# Editing a minibinder against a DUF2867 domain-containing protein

Target: DUF2867 domain-containing protein from an Acidobacteriota bacterium.

Target sequence: MRSVTIELSFQLRRESRELPRVDPTEFESLSLEAFQLVQGFVLHDVWLVELEGSASCTVQDLRSLITPEGFRSLNPAVRILFFIRSALGRIFRLDSVSIDGPARSVVEKVPARLADASLVPPGTPEGPFQTLYALPTEAAYQALNATVHAILIVALTESVSGHRFFWATYLKPVGRITSLYMRVIDPFRRAIVYPGLESWLKRAWLTRSRL

Starting binder sequence: HFFKFLIYLLFSFFILQALFRVERDYRRRRRRGGPSEDDEREYERQIDALERIWDAFERVFDRLFR

Co-folded model of the target and the binder:
Amino acid sequence: MRSVTIELSFQLRRESRELPRVDPTEFESLSLEAFQLVQGFVLHDVWLVELEGSASCTVQDLRSLITPEGFRSLNPAVRILFFIRSALGRIFRLDSVSIDGPARSVVEKVPARLADASLVPPGTPEGPFQTLYALPTEAAYQALNATVHAILIVALTESVSGHRFFWATYLKPVGRITSLYMRVIDPFRRAIVYPGLESWLKRAWLTRSRL
Amino acid sequence: HFFKFLIYLLFSFFILQALFRVERDYRRRRRRGGPSEDDEREYERQIDALERIWDAFERVFDRLFR
Repeated sequence: MRSVTIELSFQLRRESRELPRVDPTEFESLSLEAFQLVQGFVLHDVWLVELEGSASCTVQDLRSLITPEGFRSLNPAVRILFFIRSALGRIFRLDSVSIDGPARSVVEKVPARLADASLVPPGTPEGPFQTLYALPTEAAYQALNATVHAILIVALTESVSGHRFFWATYLKPVGRITSLYMRVIDPFRRAIVYPGLESWLKRAWLTRSRL
Repeated sequence: HFFKFLIYLLFSFFILQALFRVERDYRRRRRRGGPSEDDEREYERQIDALERIWDAFERVFDRLFR
């Protein structure tokens, strides 16, 4: 028990200082279909994971990490944070309040050509998210609840030594609660959630690359 | 290390719980025919107070555990 606690404490301090956000301008210079869907949203952060090796990869190969099964393989700190958020929403009955119009409005903005090309139909629920579209090298998802309306964009680009995986979060406030909520959880996202996802992605990537 | 993480997590939970309670109470008033101007001001005052409490916590936390 002591070694896990020490590792989390050390990891939390070290990771929060060593993981820079990607410059928003760099991310927004990419040519992604999702940019037509984020009107009225503000880019909150972008995280970059570098994946080494020449093996071909699609966003769909990495998609299992977004599923509930992928979530169970995350470290306990990440799972505790998501459990606390879910429990608070259920206890205070905030998750069931705002559903239809705003989320449907974003789904309806997905062009027919993109919907036809998508591997998953726009509007399909996937765990805590709803898919907007899924292509081999980019995908977009949304989540709407009492704390935030978020569009998550994932994209995979080539680099000299392999691939670059982008993970961007666009936010639209659902109310006054959103600002403080994000201020409280952002340190945990930066220090625990994103480093845990990065470690897990790299392990899964190395395992897949050897096959 | 462990105490630092535990203190930060517990206080974060406390702030989030208070924030969710404020939001729930505001939404209950909204359902009863919309909040009055006084209800809106009270709601914003409560959110501002929680923000100040969080700011104070971060300052104290940084001094004690830097």

All structures and binding changes here were computed, not measured.

Step 1. With Y8F, E23M and D48S installed, the design was predicted to be a far inferior binder, so the starting sequence remained the working design. Binder Y8 had rested on target P187 and F188, binder E23 had touched target L94 and I177, and binder D48 had formed a salt bridge with target R176. Losing that charge pair may have mattered, but the variant had no reliable pose to inspect.

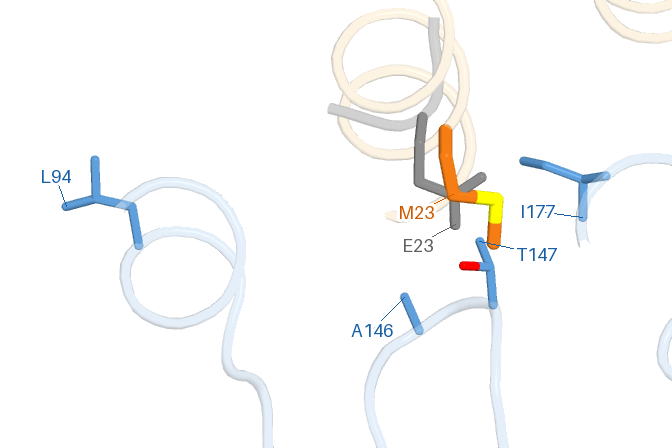
E23M near target L94, A146, T147 and I177, with the old side chain gray, the new one orange and target residues blue. Each close-up shows one of several predicted models, with close polar atoms joined by dashes; some don't hold up in repeat predictions, and the text doesn't count them.

Step 2. In the F13E/R27K variant, predicted recognition of the target was far poorer, and both edits were dropped. Binder F13 had only grazed target I84 and L88, whereas the glutamate paired with target R85 and touched L88, F92 and L94. Binder K27 hydrogen-bonded to the backbone of target A146, a residue the arginine had leaned on. However, the binder shifted: its Y8 and S12 left target F188, and its L16 left target L88. The new contacts apparently did not repay the lost packing.

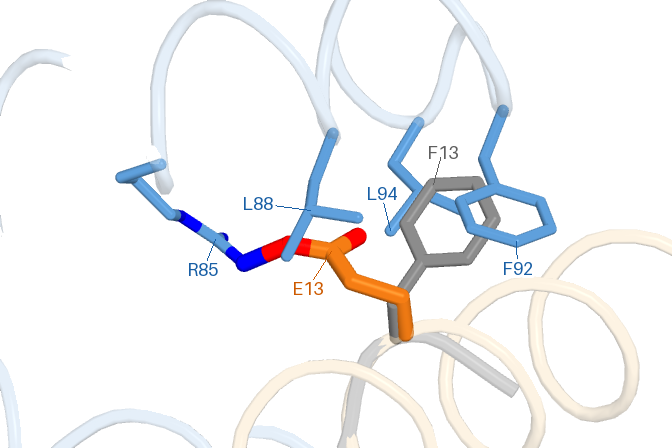
F13E with target R85, L88, F92 and L94, the old binder overlaid on the new pose.

Step 3. In simulations of the complex, the F2S/R21Q/R27S variant was predicted to bind much less favorably than the working design and was set aside. The serines gave up the contacts of binder F2 with target T5 and binder R27 with target A146, while binder Q21 retained only a trace of the arginine's contact with target F92. Binder F20 also lost target R85 and G89, and binder E23 lost target L94, suggesting that the loosening spread along the first helix.

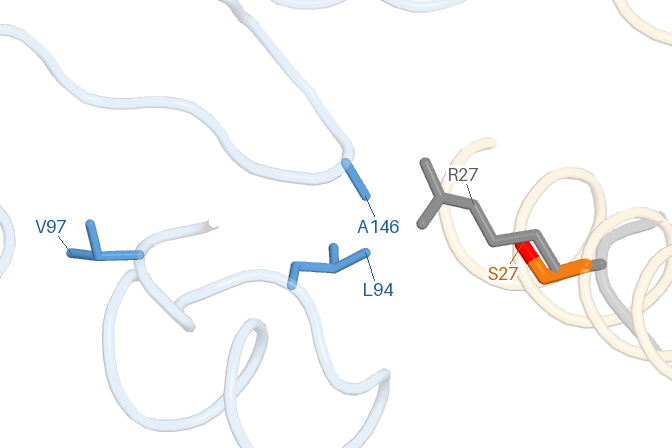
R27S beside target L94, V97 and A146.

Step 4. With L19F, F20M and L50Q, the design was modelled as a far weaker binder and was not kept. Binder L19 had lain against target I177, L180 and Y181, and binder L50 had just brushed target L180. Binder F20 had sat among target R85, L88, G89, F92, L94, T147, I177 and Y181. Reshaping this largely hydrophobic fit was a plausible cause, although the variant could not be placed with confidence.

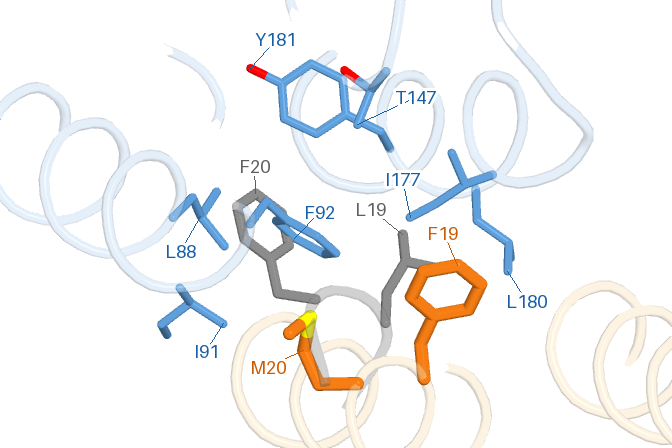
F20M and L19F among target L88, F92, I177, L180 and Y181.

Step 5. In the F5E/Y43M variant, computed recognition was much poorer, and the working design stood. Binder F5 had covered target I192, and binder Y43 had lain against target R176. The new contacts were uncertain, but a carboxylate would be a poor partner for isoleucine, and methionine lacks a flat ring to set against arginine.

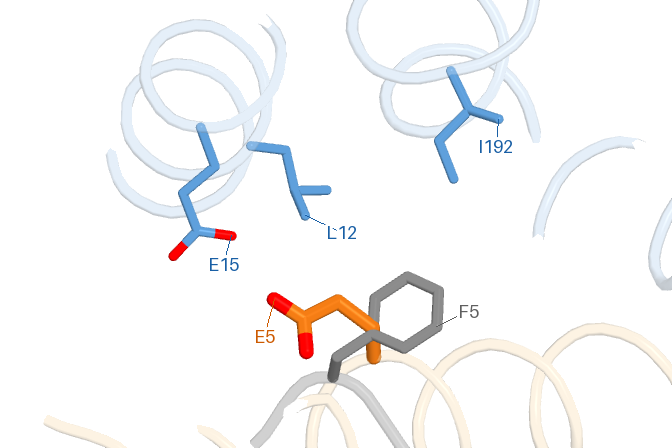
F5E near target L12, E15 and I192.

Step 6. The F2Y/L19V/F20R variant was computed to bind far less favorably and was discarded. No dependable pose emerged. Beyond altering the ring that had touched target T5, the edits shortened binder L19 and put a charge where binder F20 had met target L88, F92 and L94. Burying arginine among those nonpolar side chains would probably be costly.

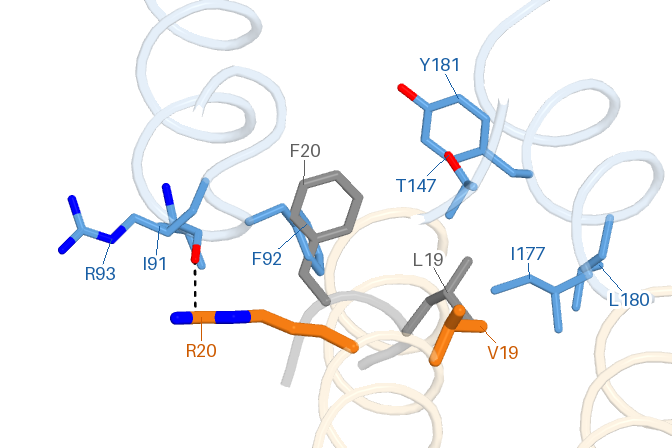
F20R and L19V with target F92, R93, T147, I177 and Y181.

Step 7. With R21W, E23F and R24V installed, the design was expected to be a much worse binder, and none was retained. Binder R21 and R24 had both leaned on target F92, and binder E23 on target L94 and I177. Long charged side chains can pack through their carbon stems while keeping their tips in water. The hydrophobic replacements may have lost that arrangement, though their placement was unresolved.

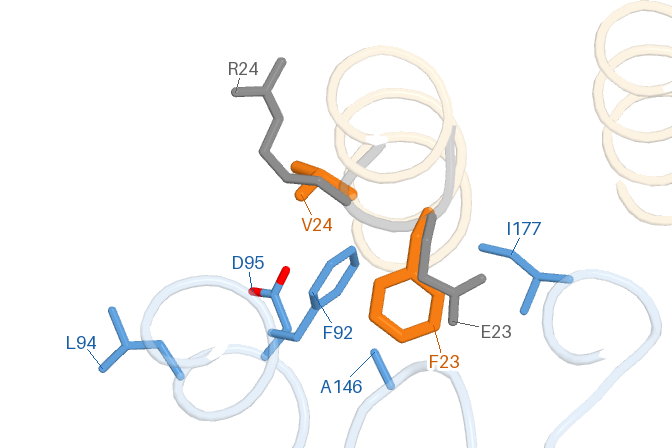
E23F and R24V near target F92, L94, A146 and I177.

Step 8. In the L19A/Y43Q/E51F variant, predicted recognition fell sharply, leaving the working design unchanged. Alanine removed most of the side chain that had met target I177, L180 and Y181. The other edits took away two partners of target R176: the ring of binder Y43 and the charge of binder E51, which had also touched target L180. Any of these losses could have contributed, and no trustworthy pose was available.

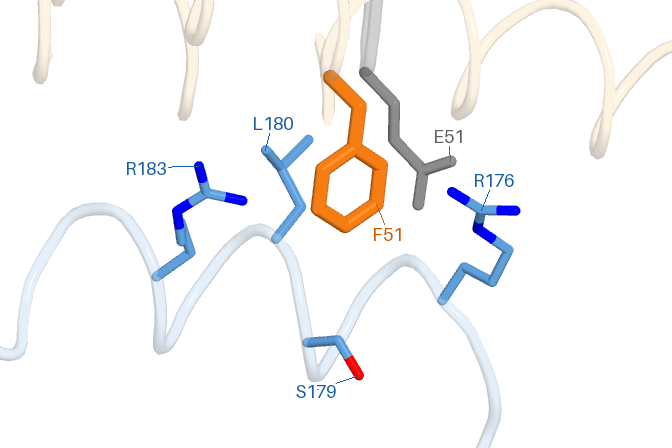
E51F with target R176, S179, L180 and R183.

Step 9. In the simulated complex, the L16V/F20V/E51W variant was predicted to bind far less favorably and was dropped. Binder L16 had reached target L88, Y181 and V184. Valine is shorter than leucine or phenylalanine and favors helices less, so it may have underfilled both sites, while tryptophan could not preserve the salt bridge from binder E51 to target R176. The variant's geometry remained uncertain.

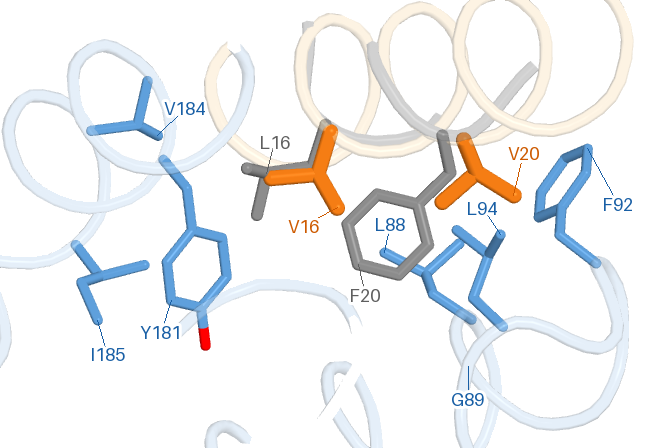
F20V and L16V overlaid on the earlier pose, with target L88, F92, L94, Y181 and V184.

Step 10. With S12A, E44N and W54F installed, the design was predicted to be a superior binder and became the working design. Binder A12 kept the serine's contact with target F188, offering the ring a nonpolar methyl group. Binder E44 had lacked a steady partner, but the asparagine hydrogen-bonded to target R176, including through backbone. Binder F54 kept the tryptophan's contacts with target L180 and V184 and added R183. Elsewhere, binder Y8 gained a hydrogen bond to the backbone of target V184. A closer fit seemed likely, but no single edit could be credited.

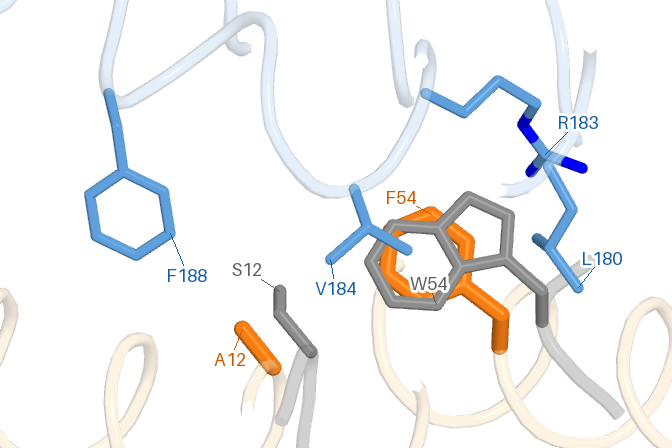
W54F and S12A with target L180, R183, V184 and F188.

Step 11. In the A12Q/R21N/D55E variant, modelled recognition was far poorer, so the step 10 design was retained. Binder A12 had sat against target F188, binder R21 had touched target F92, and binder D55 had paired with target R183. No reliable pose was found. Since serine and alanine had both fitted at binder position 12, glutamine may have been too large, though the other edits could share the blame.

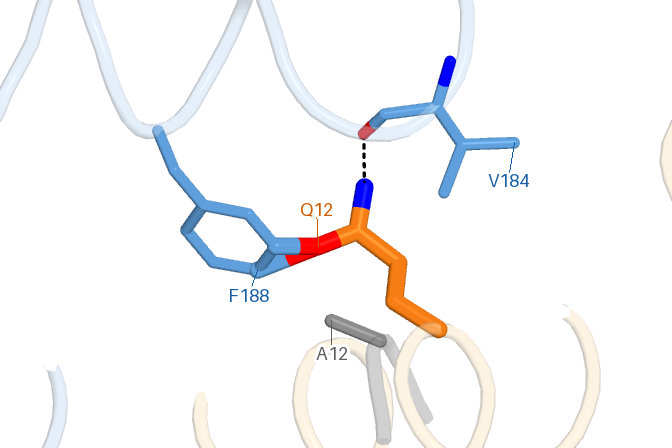
A12Q beside target V184 and F188.

Step 12. In simulations, the F3A/L9F variant was predicted to bind more favorably than the working design, and both edits were carried forward. Binder position 3 had no steady target contact before or after. Binder L9 had touched target F188, and the phenylalanine reached target I84 as well. Wider hydrophobic coverage was the likelier explanation, although L9F was not tested alone.

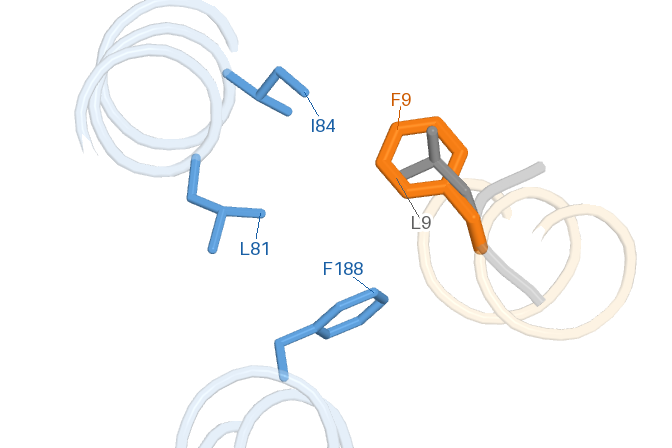
L9F with target L81, I84 and F188.

Step 13. With L16E, L19I and E58D, the design was computed to be a far inferior binder and was set aside. Its pose was uncertain. The edits put a charge where binder L16 had met target L88, Y181 and V184, changed the branching of binder L19, and shortened the acid that had paired with target R183. Stripping water from the new glutamate was one probable cost.

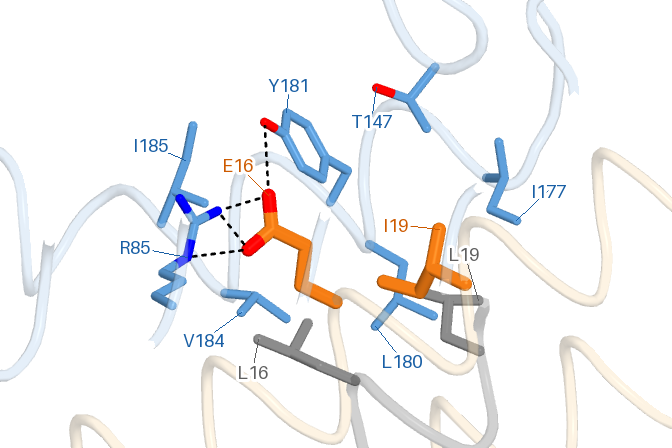
L19I and L16E near target R85, I177, L180, Y181 and V184.

Step 14. In the F20L/R21E/N44D variant, predicted recognition was much poorer, and the edits were not adopted. They removed the broadly packed ring of binder F20 and reversed a charge beside target F92. Aspartate might have attracted target R176, but it lacks the hydrogen-bond-donating amide of binder N44. Without a credible pose, the contacts could not explain the result.

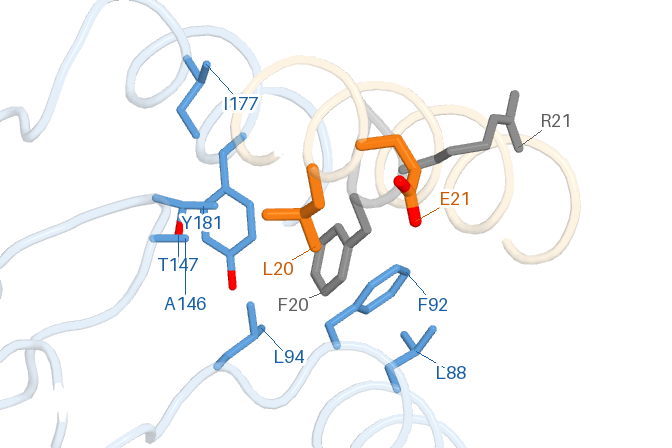
F20L and R21E with target L88, F92, L94, T147 and Y181.

Step 15. The F20I/Y43M/L50M variant was expected to bind far less favorably and was discarded. Binder L50 had only skimmed target L180, so the loss of the rings at binder F20 and Y43, against target F92 and R176 respectively, seemed more consequential. The new contacts could not be established.

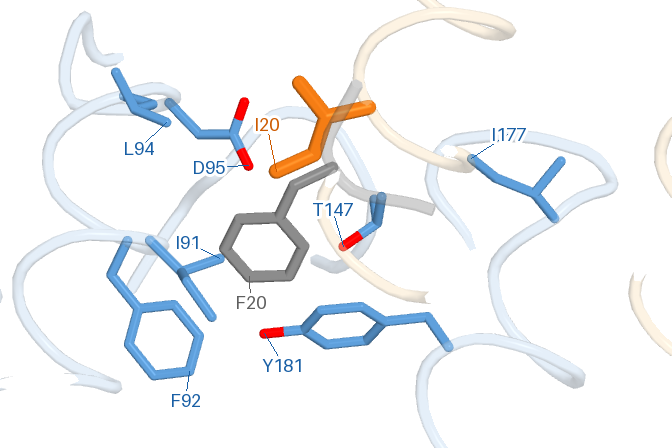
F20I among target F92, L94, T147, I177 and Y181.

Step 16. With F20Y, D48Y and E51L installed, the design was predicted to be a much weaker binder, and the working design stayed. Binder D48 and E51 had each formed a salt bridge with target R176, and both charges were now gone. Binder Y20 kept a ring but brought a hydroxyl to a mostly nonpolar site. Either change could have hurt, and the pose was too uncertain to interpret.

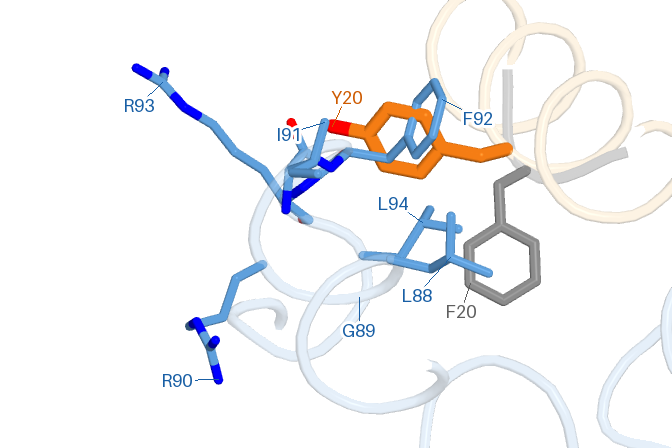
F20Y overlaid on the earlier pose, with target L88, G89, F92 and L94.

Step 17. In the F20L/R28D variant, computed recognition was far poorer, and neither edit was kept. Binder D28 turned a like-charge approach to target R93 into a salt bridge, and binder L16 gained target I185. Binder L20, however, held only target L88, F92 and L94, losing R85, G89, T147 and Y181. Binder E23 also left target L94, and binder R27 lost its hydrogen bond to the backbone of target A146. These losses apparently outweighed the new charge pair.

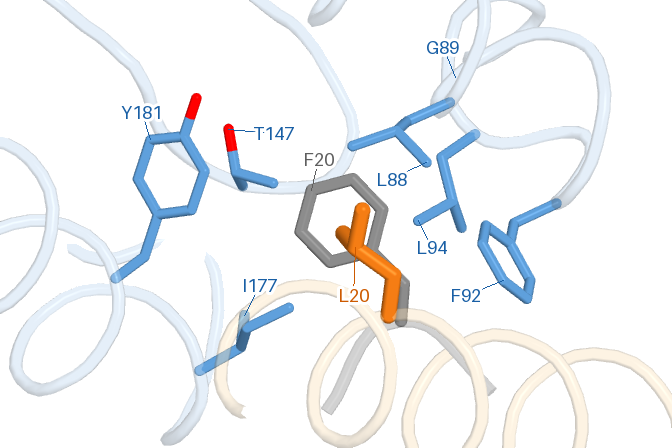
F20L with target L88, G89, F92, L94, T147 and Y181.

The best design overall came from step 12, carried F3A, L9F, S12A, E44N and W54F, and was predicted to bind far better than the start, with a confidently modelled interface.

Final sequence: HFAKFLIYFLFAFFILQALFRVERDYRRRRRRGGPSEDDEREYNRQIDALERIFDAFERVFDRLFR

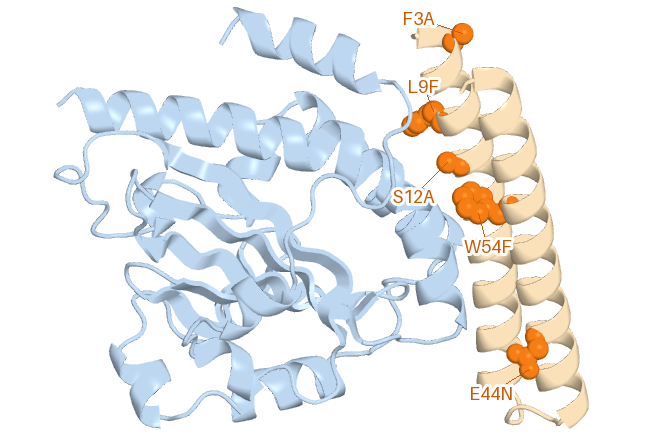
The final complex, with the target pale blue, the binder pale orange and side chains that differ from the start as orange spheres.

The predictions favored a hydrophobic face on the binder's first helix. Around target F188, that meant aromatic binder residues F5, Y8 and F9 and a small A12. Further along, binder L16 and L19 covered the patch around target Y181, and binder F20 spanned target L88, F92, L94, T147 and Y181, bordered by the binder's long R21, E23, R24 and R27. On the second helix, they favored binder Y43, N44 and the acids D48 and E51 around target R176, binder D55 and E58 opposite target R183, and binder F54 on target L180 and V184.

They disfavored variants that replaced binder F20 or L19, put charges on the hydrophobic face, or removed the acids facing target R176, and a new salt bridge did not rescue designs that lost packing. Because every step combined edits, these preferences remained inferences about individual positions.